Target, a secreted protein or one domain of it: MRKLLKGLLFAFVSQGALAASNATYLSCPGVDKRADDLVVVLDQQAGTASLQSGKSGEGLNFVSPASFGPKEVMWRYQSDRYPRKFSVDRVSLVLKVETTSTMTDKVYVESSTCTIVKPPSGAKF

Starting binder, a nanobody numbered sequentially along its chain: QVQLVESGGGLVQAGGSLRLSCAASGSTSSIDLMGWYRQAPGKQRDFLAVISKDGITAYADSVKGRFTISRDNAKNTAYLQMNSLKVEDTAVYYCAALIEIGRLSRYWGQGTQVTVSS

The predicted pose of the binder on its target:
């Protein structure tokens, strides 16, 4: 009695593999000109966003739970002094980074138009 | 090295509740995220919920409002409270730990079976 399971398995595996999100790799050089190697990895299947830059510290090298909405993907970086909010627009591929100083309440906004890139060999995410 | 052991799975009637636990051991101070995933026979592993060290969460739409992830950092343990269970929730449930030290590493538990009967 495996005929239904075979058909169901084939259909789910094929559509799941084709429609299931592979992680999306974005090159986002505009957030910080000194860290123009920034890669953002959006993984809807894992519910995460991961940021990597060899030219920057913890604020651009972390993994976070991410909200995958219909128009944008959003996540946060927690910091006592400089918390950040991140968003990527699914159509424009603009990454927006809002940094708030908890000492002054000033908000700083940086952005990058990102491009979709291939995963690097031996990807770190 | 991190090792993960899931517990709390079993047989439950539709509409019922279960609470899964995932205890991490080894180099646990570096764990950034803990998450729950599931895999039904013949299907891909599906994301359910993930929680950061600071308590930030994300949920798959299919379980939002029914499942709640929580975390006890002192015990290095994540929990998944599953309410209003449905037959389609039947699967092997996997815990994952995500650690970023120069690179992102993902560690999986062995899984625990959850079976929801009508």

Nothing here has been measured: all structures and effects on binding are a model's predictions.

## Positions 33 and 98

Binder Leu33, in CDR1, rests on target Val63, Ser64 and Pro65, while Leu98 in CDR3 grazes target Thr48. What does Leu33→Val/Leu98→Tyr do?

Result: The pair is expected to hurt. No reliable pose emerges, so neither substitution can be singled out, and the starting design remains the reference.

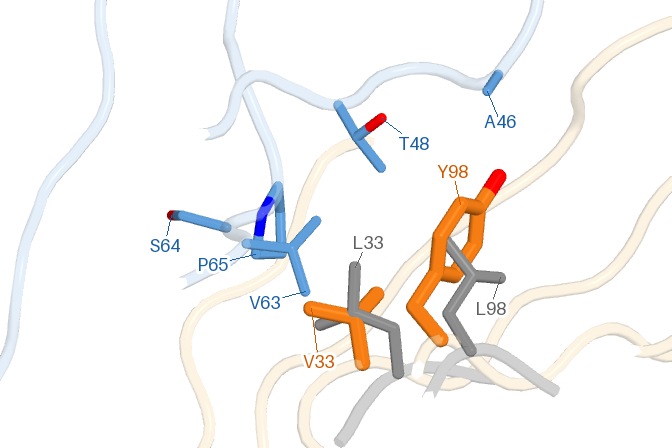
Leu33→Val/Leu98→Tyr near target Thr48, Val63 and Pro65, with old side chains gray, new ones orange and target residues blue. These views use one predicted model apiece and draw its polar contacts as dashes; the description keeps to bonds found in a majority of the models.

## Positions 33 and 104

Binder Leu104, in CDR3, lies against target Val63 and Phe125, sharing Val63 with Leu33. How does Leu33→His/Leu104→Asn fare?

Result: The calculation disfavors this mutant and cannot place it with confidence. Making both leucines polar may strip nonpolar cover from Val63.

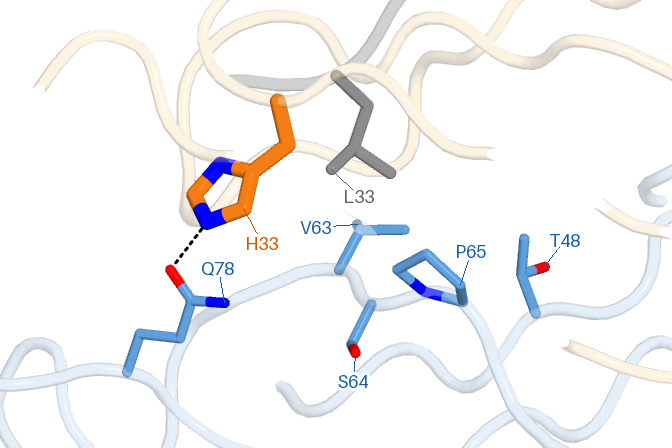
Leu33→His beside target Val63, Ser64 and Pro65.

## Position 100

Binder Glu100, in CDR3, leans on target Phe62 and hydrogen-bonds to the backbone of Phe62 and Val63. What follows from reversing its charge with Glu100→Lys?

Result: A large predicted gain makes this mutant the reference. In a shifted pose, lysine hydrogen-bonds to target Gln52 and the Leu51 backbone, and lies across Phe62 and Val63. Its longer hydrocarbon stem probably suits these nonpolar residues better than a carboxylate does.

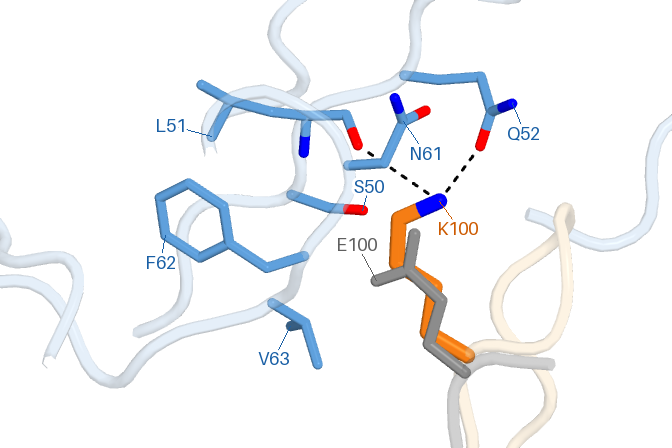
Glu100→Lys among target Leu51, Gln52, Phe62 and Val63.

## Positions 33 and 106

Binder Arg106, in CDR3, forms a salt bridge with target Asp43, and Leu33 still spans target Val63 to Pro65. What about Leu33→Val/Arg106→Lys?

Result: The modelled interface improves, and both substitutions enter the reference. As the pose moves, Val33 keeps Val63 and Ser64, while Lys106 only brushes Asp43 and Ala46. These lighter contacts do not explain the gain, but valine's acceptance suggests that Tyr98 was the earlier difficulty.

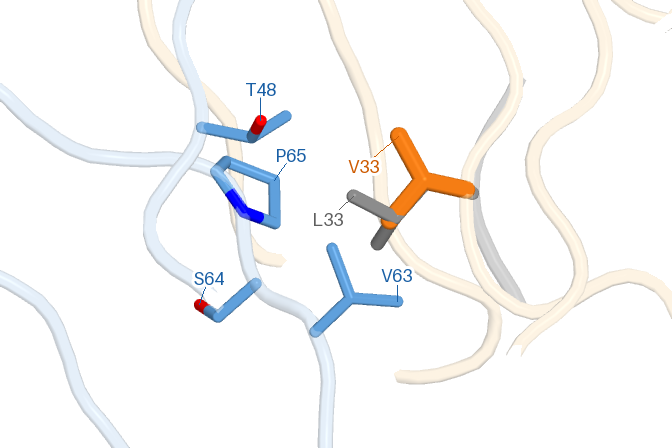
Leu33→Val near target Val63, Ser64 and Pro65, with the old binder laid onto the new pose.

## Positions 100 and 103

Binder Lys100 now hydrogen-bonds to target Gln52 and touches Asn61, Phe62 and Val63; Arg103 in CDR3 has no lasting partner. Does Lys100→Leu/Arg103→Pro matter?

Result: Predicted binding is about the same, so the reference stands. The pose shifts, with Leu100 against Gln52, Asn61 and Phe62, and Pro103 just reaching Gln52. A positive charge at 100 appears dispensable.

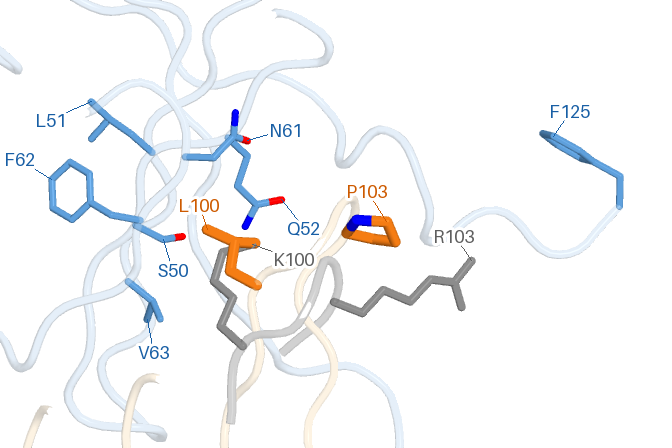
Lys100→Leu/Arg103→Pro near target Gln52, Asn61 and Phe62.

## Positions 50 and 57

In the binder's CDR2, Val50 sits on target Pro65, which Thr57 scarcely reaches. What comes of Val50→Thr/Thr57→Val?

Result: The calculation is indifferent, and neither substitution is kept. In an altered pose, Thr50 holds Pro65 and hydrogen-bonds to the target Gly47 backbone, binder Val33 gains Pro65, and Val57 stays peripheral. The new bond may only repay the cost of taking a hydroxyl out of water.

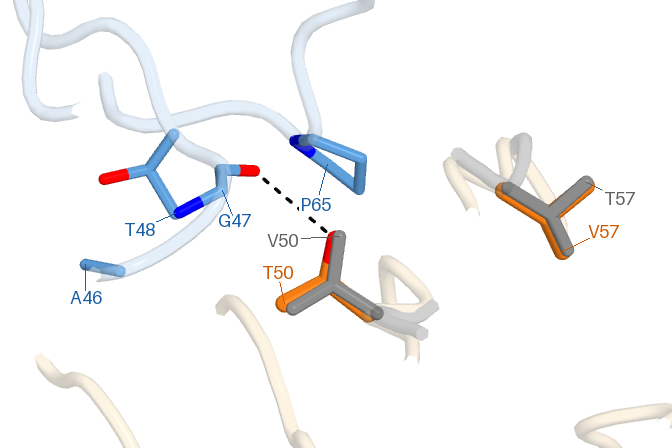
Val50→Thr/Thr57→Val near target Gly47 and Pro65.

## Position 56

Binder Ile56, in CDR2, contacts target Pro65, Arg76 and Gln78. What happens with the smaller, polar side chain of Ile56→Ser?

Result: No clear change is predicted, and the reference keeps isoleucine. The pose adjusts, and serine only skims Pro65 and Gln78, suggesting that this packing contributes little here.

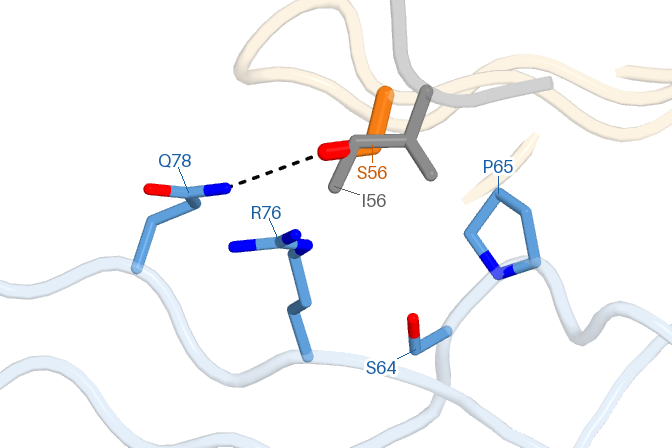
Ile56→Ser beside target Pro65, Arg76 and Gln78.

## Position 58

Binder Ala58, in CDR2, meets target Pro65 and Ala66. How does an aromatic ring do there, in Ala58→Phe?

Result: It is predicted to diminish binding. Phenylalanine retains both neighbors and adds target Ser67, so contacts alone do not account for the loss. The ring may be too bulky beside this loop.

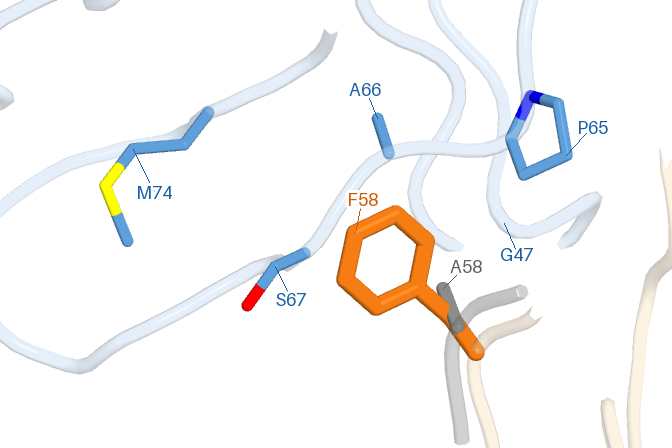
Ala58→Phe beside target Pro65, Ala66 and Ser67.

## Positions 58 and 100

Binder Ala58 still meets target Pro65 and Ala66, and Lys100 bonds to target Gln52 while covering Asn61 to Val63. What does Ala58→Ser/Lys100→Met bring?

Result: This mutant is favored by the calculation and becomes the reference. Ser58 keeps Pro65 and hydrogen-bonds to the Ala66 backbone; Met100 gives up lysine's hydrogen bond but packs against Gln52, Asn61, Phe62 and Val63. The small hydroxyl, the flexible uncharged chain or both could be responsible.

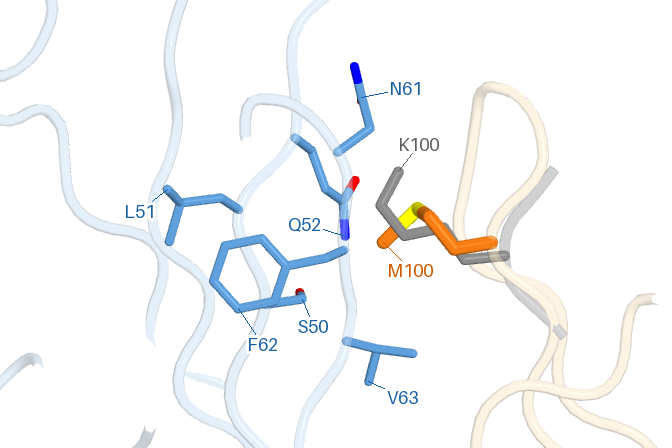
Lys100→Met among target Gln52, Asn61, Phe62 and Val63.

## Position 99

Binder Ile99, in CDR3, makes no consistent contact with the target. Does Ile99→Val have an effect?

Result: The modelled interface holds level, and the substitution is set aside. Valine likewise finds no partner, which probably explains the outcome, although binder Leu98 now reaches target Val63.

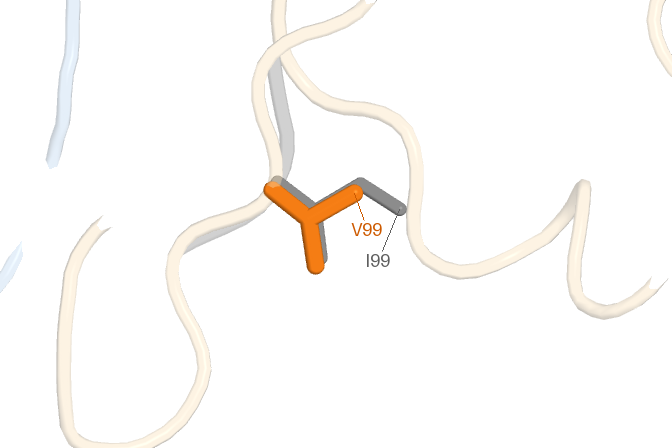
Ile99→Val, with no target residue close enough to be drawn.

## Positions 56 and 100

Binder Ile56 now touches target Pro65 and Gln78, and Met100 covers target Gln52 and Asn61 to Val63. How does Ile56→Ser/Met100→Phe compare?

Result: The outcome is a predicted loss. The pose moves, leaving Ser56 barely on Pro65 and Phe100 with methionine's partners. Since Ser56 alone was neutral in an earlier reference, the rigid ring is the likelier cause.

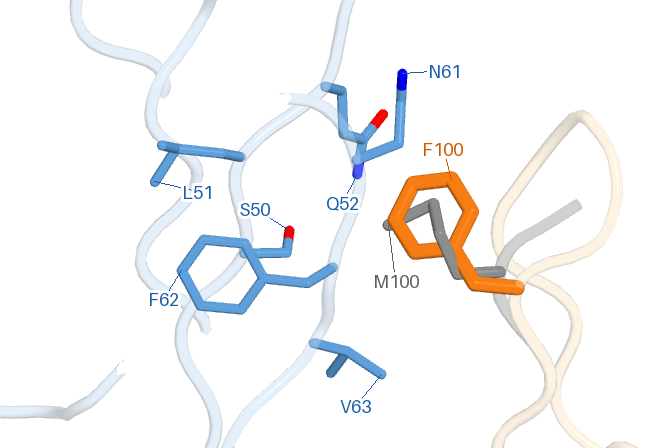
Met100→Phe among target Gln52, Asn61, Phe62 and Val63.

## Position 32

Binder Asp32, in CDR1, lies against target Val63. What if it becomes nonpolar, through Asp32→Leu?

Result: The modelled interface deteriorates. Leucine still touches Val63 and binder Leu98 joins it, but Met100 loses target Asn61 and Val63. Leucine may disturb the packing of CDR3.

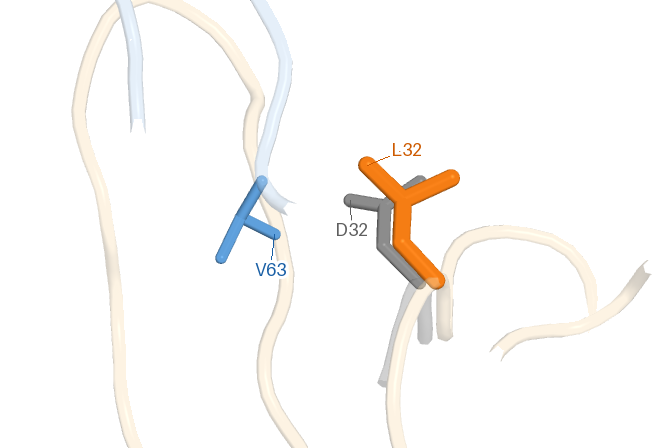
Asp32→Leu beside target Val63.

## Position 54

Binder Asp54, in CDR2, rests against target Gln78. What does the extra methylene of Asp54→Glu do?

Result: Binding is expected to stay much as it is, and aspartate remains. Glutamate has the same charge and partner, so the added length seems unimportant.

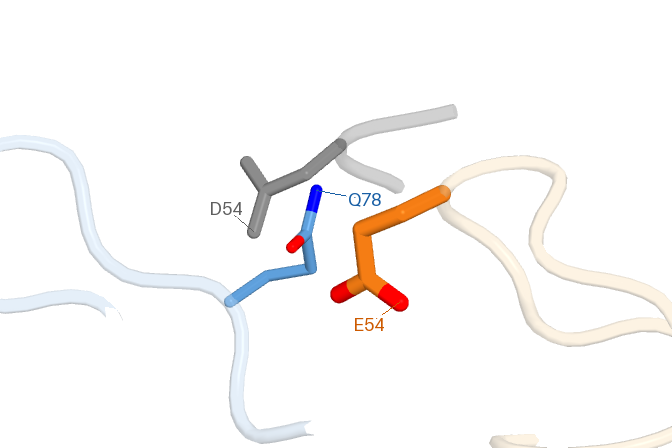
Asp54→Glu beside target Gln78.

## Position 52

Binder Ser52 is another CDR2 residue on target Pro65. How is Ser52→Tyr received?

Result: The calculation strongly disfavors it and finds no dependable pose. Tyrosine probably cannot fit where serine approaches the proline ring.

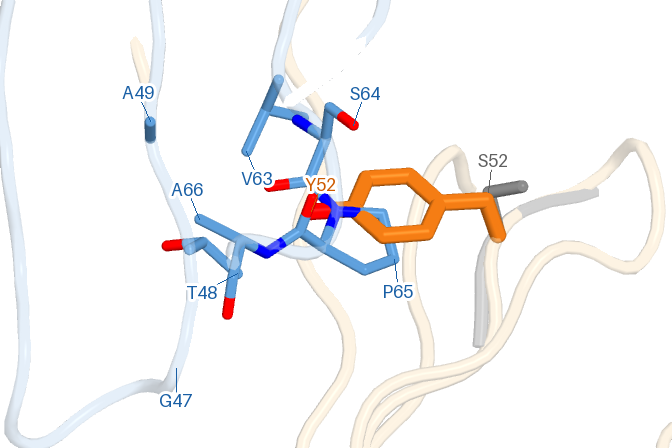
Ser52→Tyr laid onto the reference pose, near target Val63, Ser64 and Pro65.

## Positions 50 and 56

Binder Val50 and Ile56 both touch target Pro65, and Ile56 also meets Gln78. What is the effect of Val50→Ile/Ile56→Ser?

Result: The pair is expected to hurt considerably. Ile50 adds target Gly47 and Thr48, Ser56 hardly reaches Pro65, and binder Met100 loses target Asn61 and Val63. Isoleucine may wedge the surfaces apart, though Ser56, present in both losing mutants built on this reference that touch position 56, could contribute.

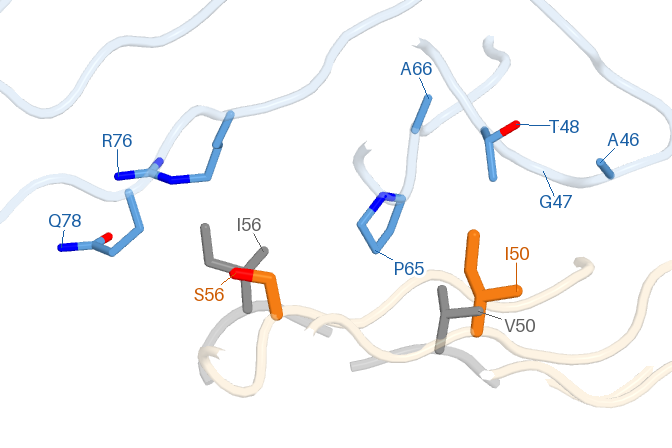
Val50→Ile/Ile56→Ser near target Gly47, Thr48, Pro65 and Gln78.

## Position 106

In the current reference, binder Lys106 forms a salt bridge with target Asp43. What does Lys106→Phe do?

Result: A large loss is predicted. Phenylalanine settles on target Ala46 without the salt bridge, and binder Ile56 leaves target Pro65. Asp43 probably needs a positive partner, which lysine or arginine can supply.

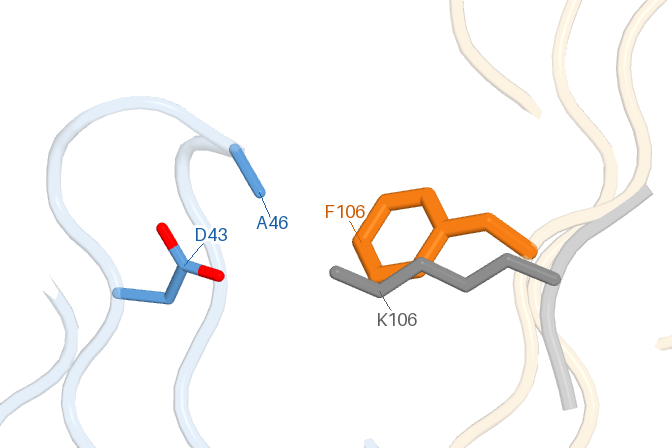
Lys106→Phe near target Asp43 and Ala46, with the old binder laid onto the new pose.

## What does this target want from a binder?

The best design carries Leu33→Val/Ala58→Ser/Glu100→Met/Arg106→Lys. The calculation favors it far above the start and models its interface with confidence.

Its sequence: QVQLVESGGGLVQAGGSLRLSCAASGSTSSIDVMGWYRQAPGKQRDFLAVISKDGITSYADSVKGRFTISRDNAKNTAYLQMNSLKVEDTAVYYCAALIMIGRLSKYWGQGTQVTVSS

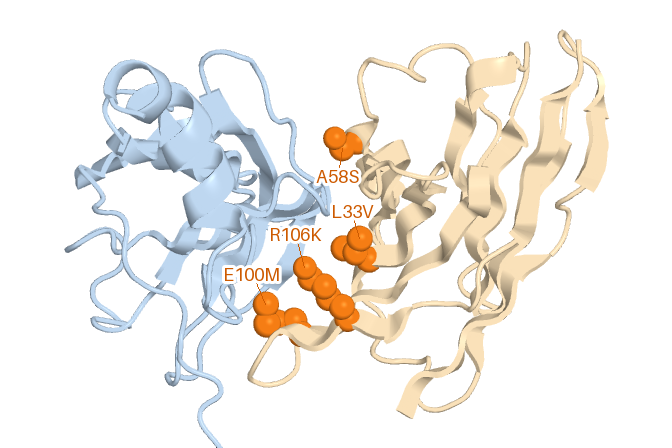
The whole final complex, with the target pale blue, the binder pale orange and side chains that differ from the start as orange spheres.

The predictions favor a close fit along target Asn61 to Ala66. Binder position 100 does best with a long, flexible side chain, methionine or lysine, across target Gln52, Phe62 and Val63. Binder Asp32, Val33 and Leu104 also cover Val63. Around target Pro65, compact residues are preferred: valine or threonine at binder 50, serine at 52, and a small residue at 58, where serine can bond to the Ala66 backbone.

A positive charge at binder 106 is favored opposite target Asp43. Nearby, framework Tyr37 and Phe47 hold target Ala46 and Gly47, though neither was varied. Binder positions 54 and 99 tolerate conservative changes.

The predictions argue against aromatic rings at binder 52, 58 and 106, glutamate at 100 and leucine at 32. Less certainly, because they came in pairs, they disfavor Ile50, Tyr98, Phe100 and polar residues at both 33 and 104.